# Substitutions in a minibinder against a four helix bundle protein

The target is a four helix bundle protein from a Gemmatimonadaceae bacterium: MQDHRQLRVWKHAHDLAIRVRRATGNFPATGYGSLQSQAVRAAESIVFNIAEGCGAESPREFARYLDISIKSSFELEAECELAKDYGVLADDAWEDLDASIISTRRMLFALRKKVLLSPHARRVARREAAPS

The starting design is an 84-residue minibinder: QDLAEELRAILASSHGSSRAEDAAEAVMDLFKAIKKALNENGDAEERAELLADLMDFIDFFASFLSPEQAQQFKQLIKEEMAKS

Predicted starting complex, target first:
């Protein structure tokens, strides 16, 4: 079991969720509540599933949680792009969020790869440490 | 060699070109790492676990795609596995 607060990707996703809530809080008072709610939920889903994965009993279970986070990152990206195209998210705010979403997703894939291969990585490290 | 281009094309029809490049790069990176691990591993149980994880990953990406695109994606992976 791993402490999620020590993961770089968790810190990045946590910051992203705060920024998404702030950015969507600036939406017009009516007409955009569904989009606001969906974007906030997608951003929070990234954070929560990383933390749940750290409590997973196996590497495959951890990877499954990370897959949910990855899926949520694509959803969030689409929602932010739609908000930009509707004109309720300023272009510069969208650029910051979009870059952060992409960076978070790349970190999620990297962590997923590491988690998937952790039993094999231990086997390879054991081979390199052992006499040939 | 063409797997990355074909993956980008499939993903672009589902998610747009900017997301397609990002996702395809990540898919290729993980796929290469799994192939390397399989080539280095003689333990039947660990190989079976790696293959199961690969199938889970393939199914995950297929879930973004139409049934037709998912079939194309899975076929491209099978072909690439057969090469090396």
């Amino acid at each position: 079991m791993q402490d999620h607060r020590q993961l770089r990707v968790w810190k990045h996703a946590h910051d992203l969720a705060i920024r998404v809530r702030r950015a969507t809080g600036n939406f017009p008072a009516t007409g955009y509540g569904s989009l606001q709610s969906q974007a906030v939920r997608a951003a929070e889903s990234i954070v929560f599933n990383i933390a749940e994965g750290c409590g997973a009993e196996s590497p495959r279970e951890f990877a499954r949680y990370l897959d949910i986070s990855i899926k949520s990152s694509f959803e969030l990206e689409a929602e932010c792009e739609l908000a930009k195209d509707y004109g309720v998210l300023a272009d510069d705010a969208w650029e910051d969020l979009d870059a952060s979403i992409i960076s978070t997703r790349r970190m999620l894939f990297a962590l997923r790869k590491k988690v998937l291969l952790s039993p094999h990585a231990r086997r390879v490290a054991r081979r390199e440490a052992a006499p040939s | 060699q063409d797997l990355a281009e074909e993956l980008r094309a499939i993903l672009a029809s589902s998610h747009g070109s900017s997301r397609a490049e990002d996702a395809a790069e990540a898919v290729m990176d993980l796929f290469k790492a799994i192939k390397k691990a399989l080539n280095e591993n003689g333990d039947a149980e660990e190989r079976a676990e790696l293959l199961a994880d690969l199938m889970d990953f393939i199914d995950f990406f297929a879930s973004f795609l139409s049934p037709e695109q998912a079939q194309q994606f899975k076929q491209l992976i099978k072909e690439e596995m057969a090469k090396s």

The site is a helical surface where the target's hydrophobic I70, F74, F109 and L116 lie among basic residues such as R105, R106, R112, K113 and R123. The binder initially meets it mainly through helices 2 and 3.

All structures and effects on binding here come from computation, not experiment. Each variant is compared with the reference, the best design up to that point. Substitutions always refer to the binder.

## R19I+D43L+L50Q

This variant is computed to be strongly unfavorable. In the reference, binder R19 rests against target F74, while D43 and L50 only graze target R123 and L117. The variant has no reliable placement on the target, so the loss cannot be traced to any one substitution.

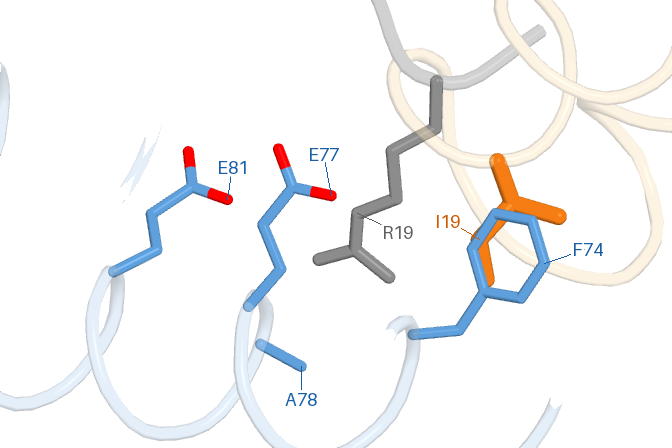
R19I near target F74, E77 and E81, with the old side chain gray, the new one orange and target residues blue. Only one of the repeated predictions is pictured each time, with dashes for its possible hydrogen bonds; some don't hold up in repeat predictions, and the text doesn't count them.

## A26V+F64Y

The pair is predicted to be tolerated, with no real gain, and is not kept. Binder V26 meets target F109 as alanine did. Y64 retains the phenylalanine's contact with target F74 but loses K71. The binder shifts, bringing its F61 against target D67 and I70 while its F60 leaves I70, so gains and losses may cancel.

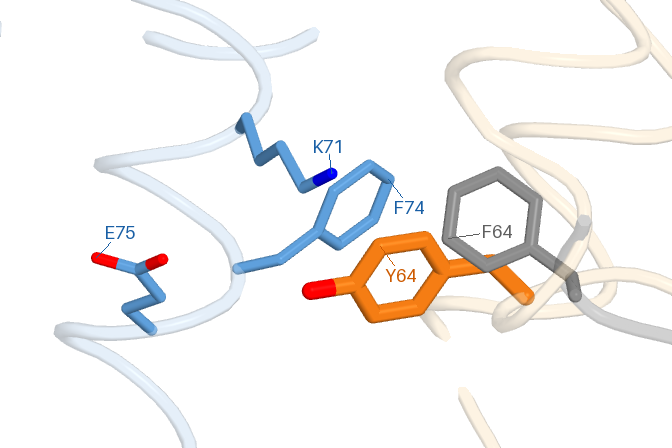
F64Y with target K71, F74 and E75, the old binder laid onto the new pose.

## A52E+F57E

A weaker binder is expected here, and no dependable pose emerges. Binder A52 only brushes target R60, but F57 lies against target F109 and R112. Glutamate could in principle pair with that arginine, yet it cannot replace a ring's nonpolar surface. That is the likelier problem, though neither substitution is tested alone.

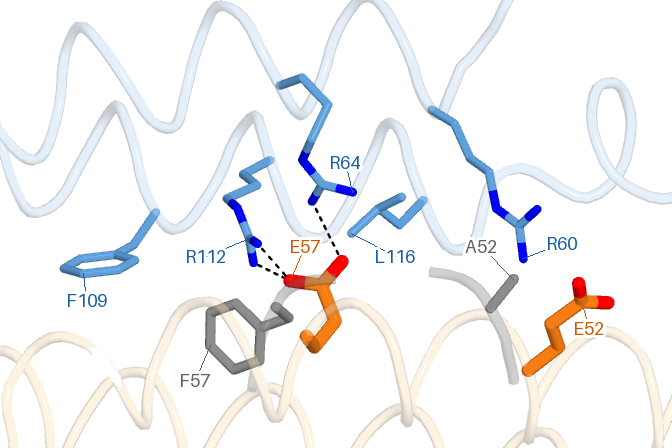
A52E and F57E among target R60, F109, R112 and L116.

## D29T

On its own, D29T is predicted to be damaging. The aspartate in binder helix 2 lies against target K113 and forms a salt bridge with it. Threonine is neutral and also less suited to a helix. The variant's pose is uncertain, but losing the charge pair is a reasonable explanation.

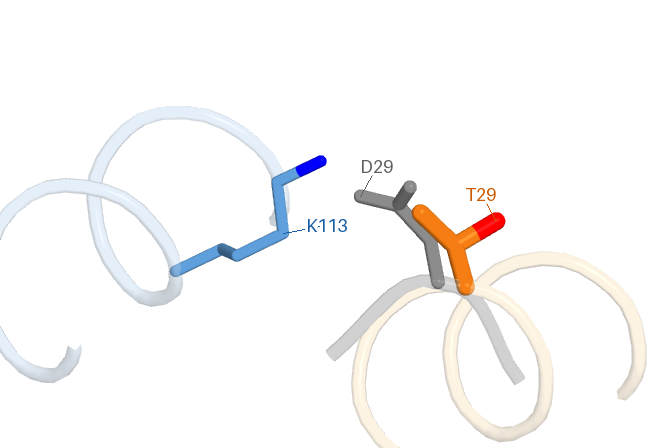
D29T beside target K113.

## E40Y+D53K

These substitutions are computed to be very unfavorable, leaving no trustworthy pose. Binder E40 originally makes a backbone hydrogen bond with target R127, and D53 touches target L116 and pairs with R60. Lysine would put a positive charge next to that arginine, so repulsion is plausible, although E40Y may contribute.

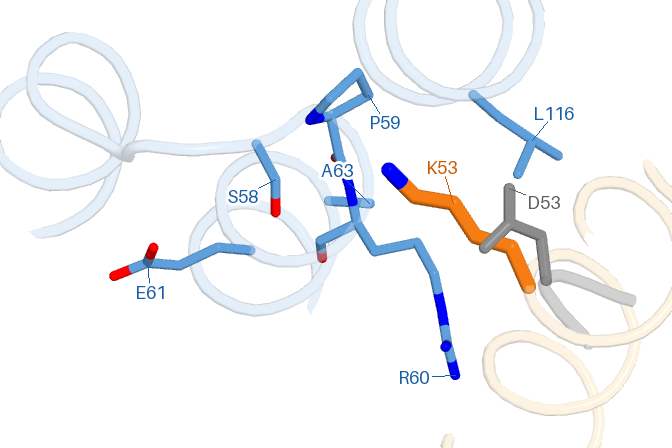
D53K near target R60, A63 and L116, the variant laid onto the earlier design's pose.

## N41W+F57Y

The variant is expected to be a much weaker binder. N41, in a binder loop, hydrogen bonds to target H120, and tryptophan is far bulkier. Tyrosine adds a hydroxyl to the ring that meets target F109 and R112. Either might fit poorly, and without a reliable pose their effects cannot be separated.

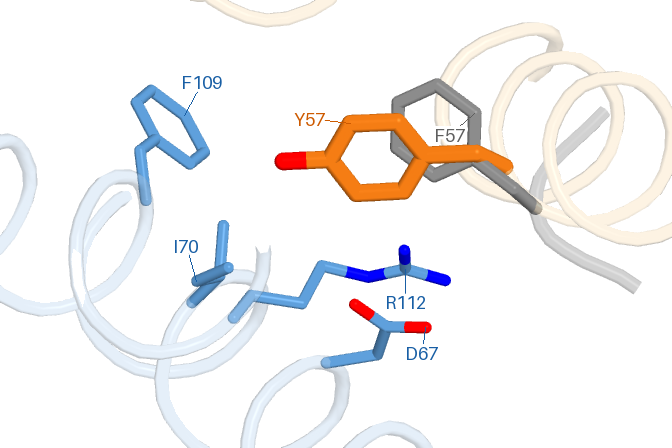
F57Y among target D67, I70, F109 and R112.

## R19E

Reversing this charge is predicted to be damaging, and the binder's placement becomes uncertain. The arginine's modelled contact is with target F74, but the target's acidic E77 and E81 are also nearby. Glutamate probably offers less to the ring while facing like charges.

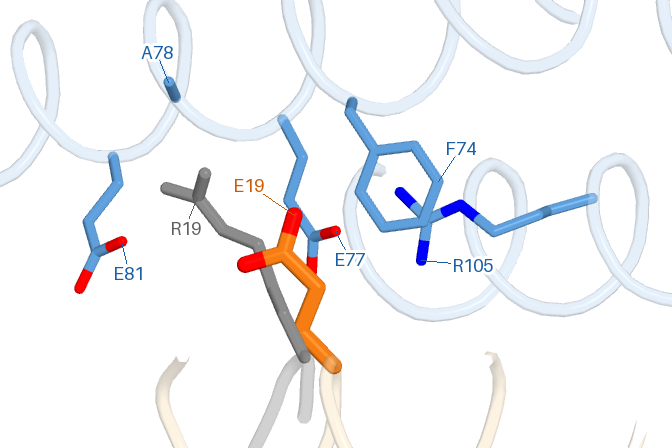
R19E with target F74, E77, E81 and R105.

## S17A+L30I+E46D

This combination is computed to be favorable and becomes the reference. Binder position 17 has no persistent target contact before or after. I30 keeps the leucine's contact with target K113 but gives up L116. The shorter D46 preserves the salt bridge to target R123 and hydrogen bonds to H120, where glutamate reached that residue's backbone.

Elsewhere, binder F61 settles against target D67, I70 and K71 as F60 leaves I70. A better seating of helix 3 may explain the gain, but no single substitution can be credited.

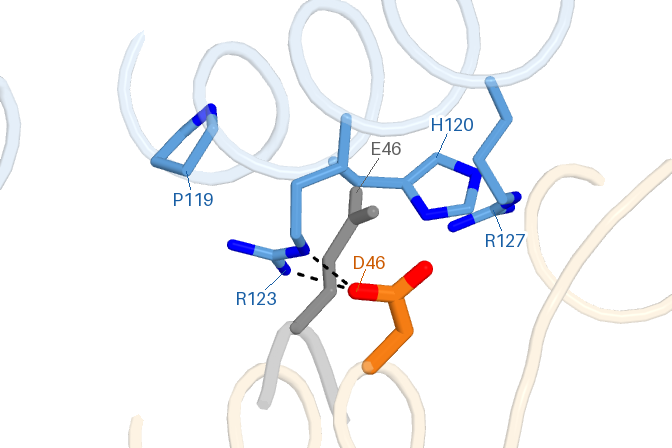
E46D with target H120, R123 and R127.

## R19V+F61R

The prediction for this pair is strongly unfavorable, with no credible pose. In the updated reference, binder R19 touches target F74 and forms salt bridges with E77 and E81, which valine cannot do. Binder F61 covers target D67, I70, K71 and F74, and arginine would bring a charge onto this partly nonpolar patch. Both losses could matter.

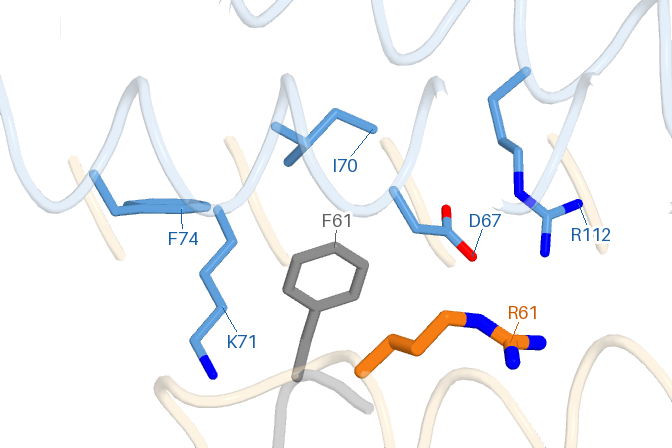
F61R near target D67, I70, K71 and F74, the variant laid onto the earlier design's pose.

## D22W+F57E

Much weaker binding is expected, and the pose is unresolved. Tryptophan removes the charge with which binder D22 pairs with target R105 and R106. F57E again removes the ring from target F109 and R112, and would put an acid near target D67. Both variants containing F57E fare badly, though each carries another substitution.

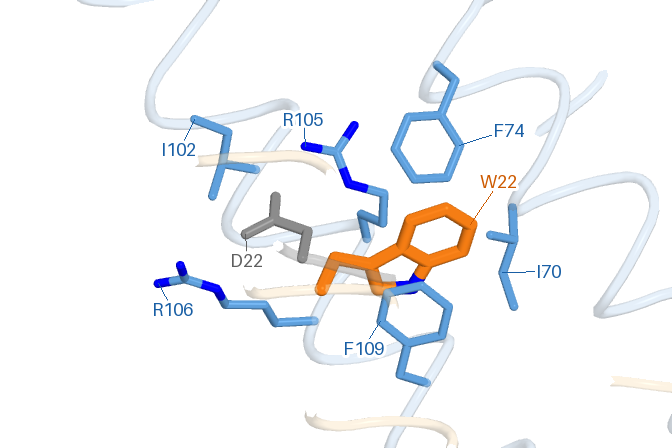
D22W near target R105, R106 and F109, the variant laid onto the earlier design's pose.

## D53E

Lengthening this acid is predicted to be tolerated but no better, so it is not adopted here. Binder D53 now pairs with target R112 and touches L116, while glutamate keeps only the L116 contact. The pose shifts, with binder A23 gaining target F74 and binder F57 losing R112, among other exchanges that seem to balance.

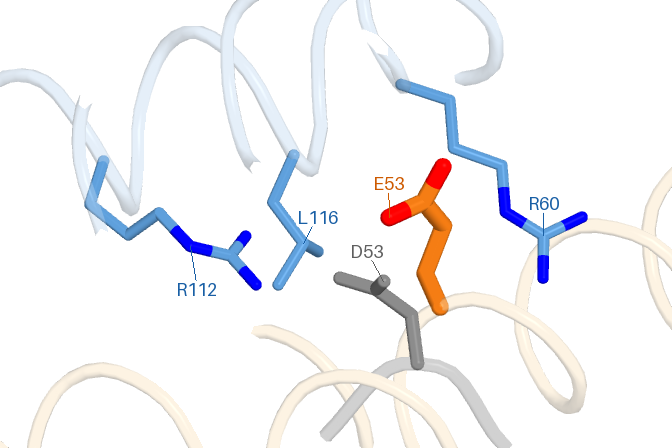
D53E with target R60, R112 and L116.

## R19D+D46H

This variant is computed to be highly unfavorable and cannot be placed with confidence. Aspartate at binder position 19 would face target E77 and E81, the arginine's salt bridge partners. Histidine at 46 removes the negative charge that pairs with target R123. The result fits a need for complementary charges, without showing which matters more.

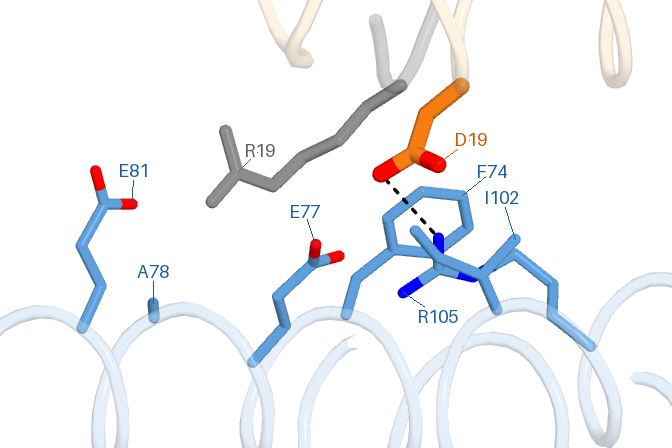
R19D near target F74, E77 and E81.

## I34V

The computed effect is essentially neutral, and the reference stays. Valine in binder helix 2 touches target L116 just as isoleucine does, suggesting that the extra methyl group contributes little.

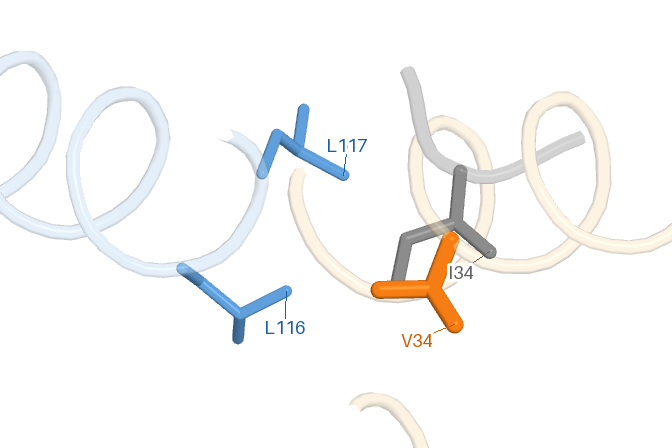
I34V beside target L116 and L117.

## L11H+D46N+E49L

Together these are predicted to be severely damaging. Binder L11 in helix 1 touches target A78, whereas histidine finds no lasting partner. Binder D46 and E49 both pair with target R123, and their neutral replacements lose those salt bridges, along with the hydrogen bond from D46 to target H120. N46 merely skims target R122, and L49 target R60. Leaving R123 without these acids is a likely cost, though L11H may add to it.

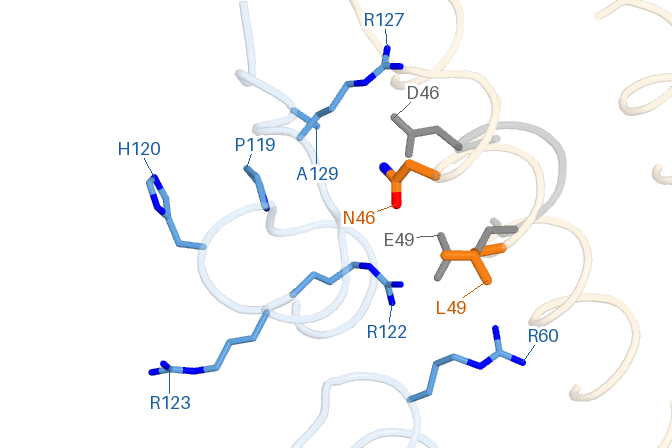
D46N and E49L with target R60, H120, R122 and R123.

## L7I+D59N

This variant is expected to be a stronger binder and becomes the reference. Binder I7 keeps the leucine's contact with target E79 but loses A78, and position 59 has no consistent target contact in either form. The contacts do not explain the improvement.

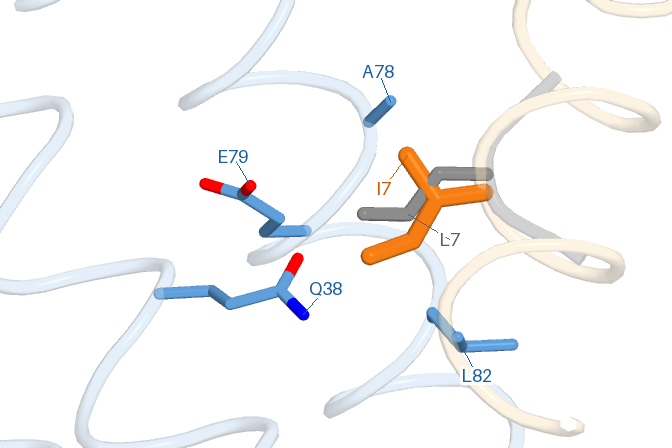
L7I with target Q38, A78, E79 and L82.

## E49R+F64H

The pair is computed to be markedly unfavorable. Binder R49 loses the glutamate's salt bridge to target R123 and finds no stable replacement, as might be expected of like charges. The more polar H64 touches target K71 instead of F74. The pose also moves, and helix 1 loses contacts with target S34, L35 and Y86, so the disruption reaches well beyond the substituted positions.

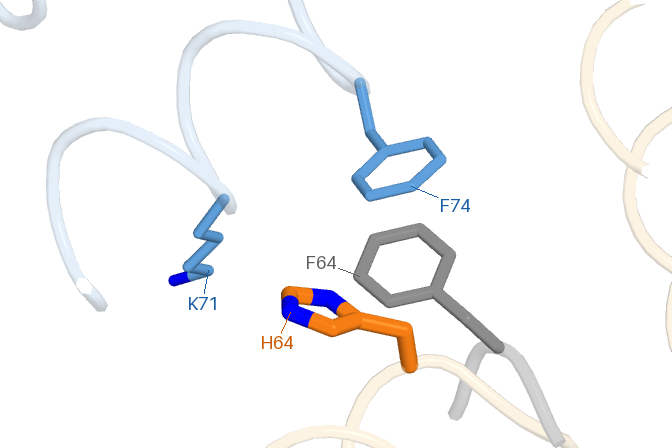
F64H with target K71 and F74.

## A26S+I34V

These substitutions are predicted to be advantageous, and both are carried forward. Binder S26 stays against target F109, while V34 only lightly contacts target L116 and L117. Binder I7, A23 and L50 gain contacts with target A78, F74 and H120 respectively, although binder D22 loses its salt bridge to target R105.

Since I34V alone made no computed difference earlier, A26S may be responsible. The background has changed, however, so serine's contribution is not isolated.

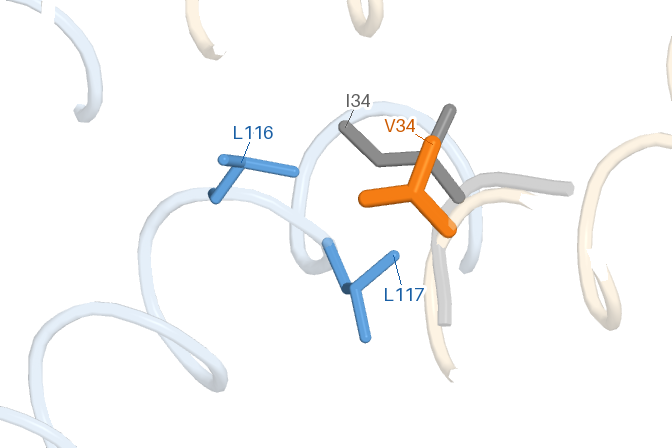
I34V with target L116 and L117.

## D53E

In this background D53E is computed to be favorable, and it joins the reference. Glutamate keeps both the salt bridge to target R112 and the contact with L116, whereas in the earlier background it lost the bridge. Its longer reach may suit the current geometry, but the unchanged partners do not themselves explain the gain.

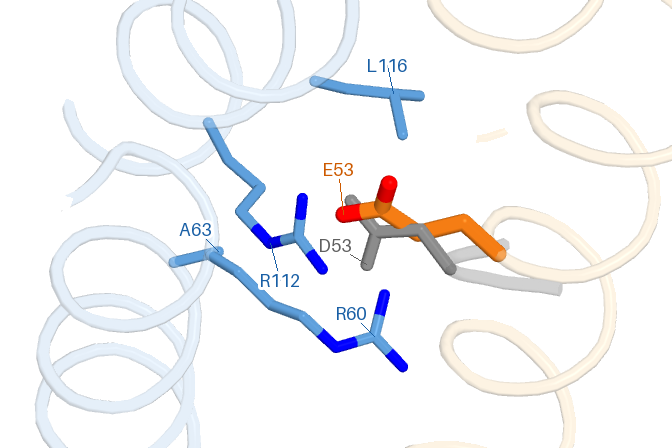
D53E among target R60, A63, R112 and L116.

## R19K+A37K

A weaker binder is expected, so neither substitution is kept. K19 still touches target E77, but loses the arginine's contact with F74 and pairs with target D98 instead of E81. K37 lies against target L117, which alanine only grazed. Binder D46 and E49 gain salt bridges to target R126, while binder H15 loses target E81 and N41 loses V124 and R127. Positive charge alone may be insufficient at position 19, though A37K clouds that inference.

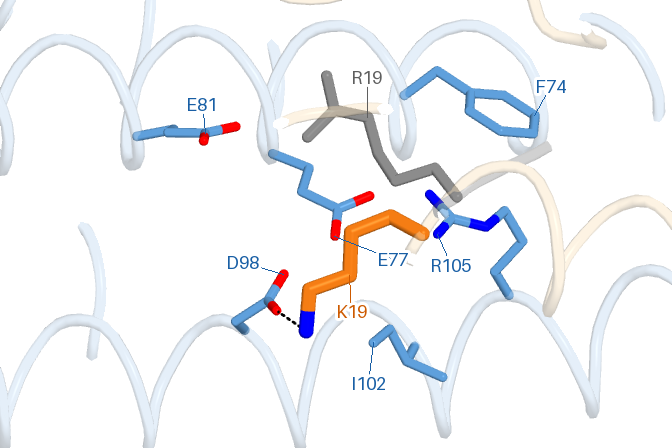
R19K with target F74, E77, E81 and D98.

## The resulting design

The best design carries L7I+S17A+A26S+L30I+I34V+E46D+D53E+D59N. It is predicted to be a much stronger binder than the start, with a confidently modelled interface.

Its sequence is: QDLAEEIRAILASSHGASRAEDAAESVMDIFKAVKKALNENGDAEDRAELLAELMDFINFFASFLSPEQAQQFKQLIKEEMAKS

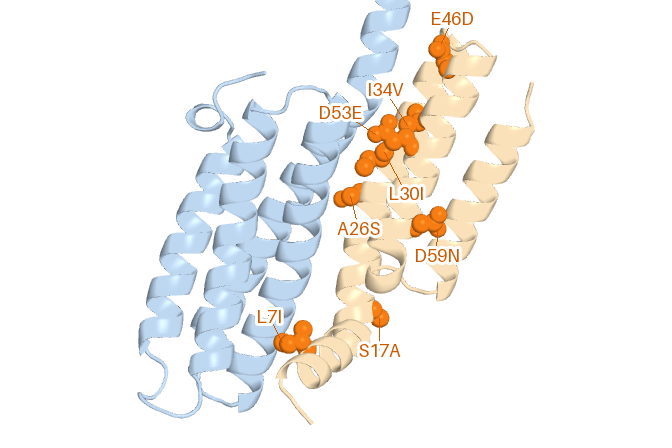
The whole final complex, with the target pale blue, the binder pale orange and side chains that differ from the start as orange spheres.

## What this target wants from a binder

The predictions favor acidic binder residues facing the target's basic ones: D22 at R106, D29 at K113, D46 and E49 at R123, and E53 at R112. Only position 29 shows the cost of losing an acid in isolation, and the preferred side chain length at 53 depends on the background.

At binder position 19 they favor arginine, which both touches target F74 and pairs with E81. Every variant replacing it fares worse, including the one with lysine.

The aromatic face of binder helix 3, made of F57, F60, F61 and F64, covers target I70, K71, F74 and F109. Tyrosine appears tolerated at 64, but variants putting more polar or charged groups at 57 or 61 do poorly, always alongside other substitutions. Nonpolar binder residues L3, I7, I10 and L11 extend the modelled interface across target L35, A78 and L82, while V34 and L50 meet target L116.

Overall, the predictions favor conservative substitutions that preserve this pattern, with a small side chain at binder position 26. They argue against removing or reversing paired charges and against trading the contacting rings for charged side chains.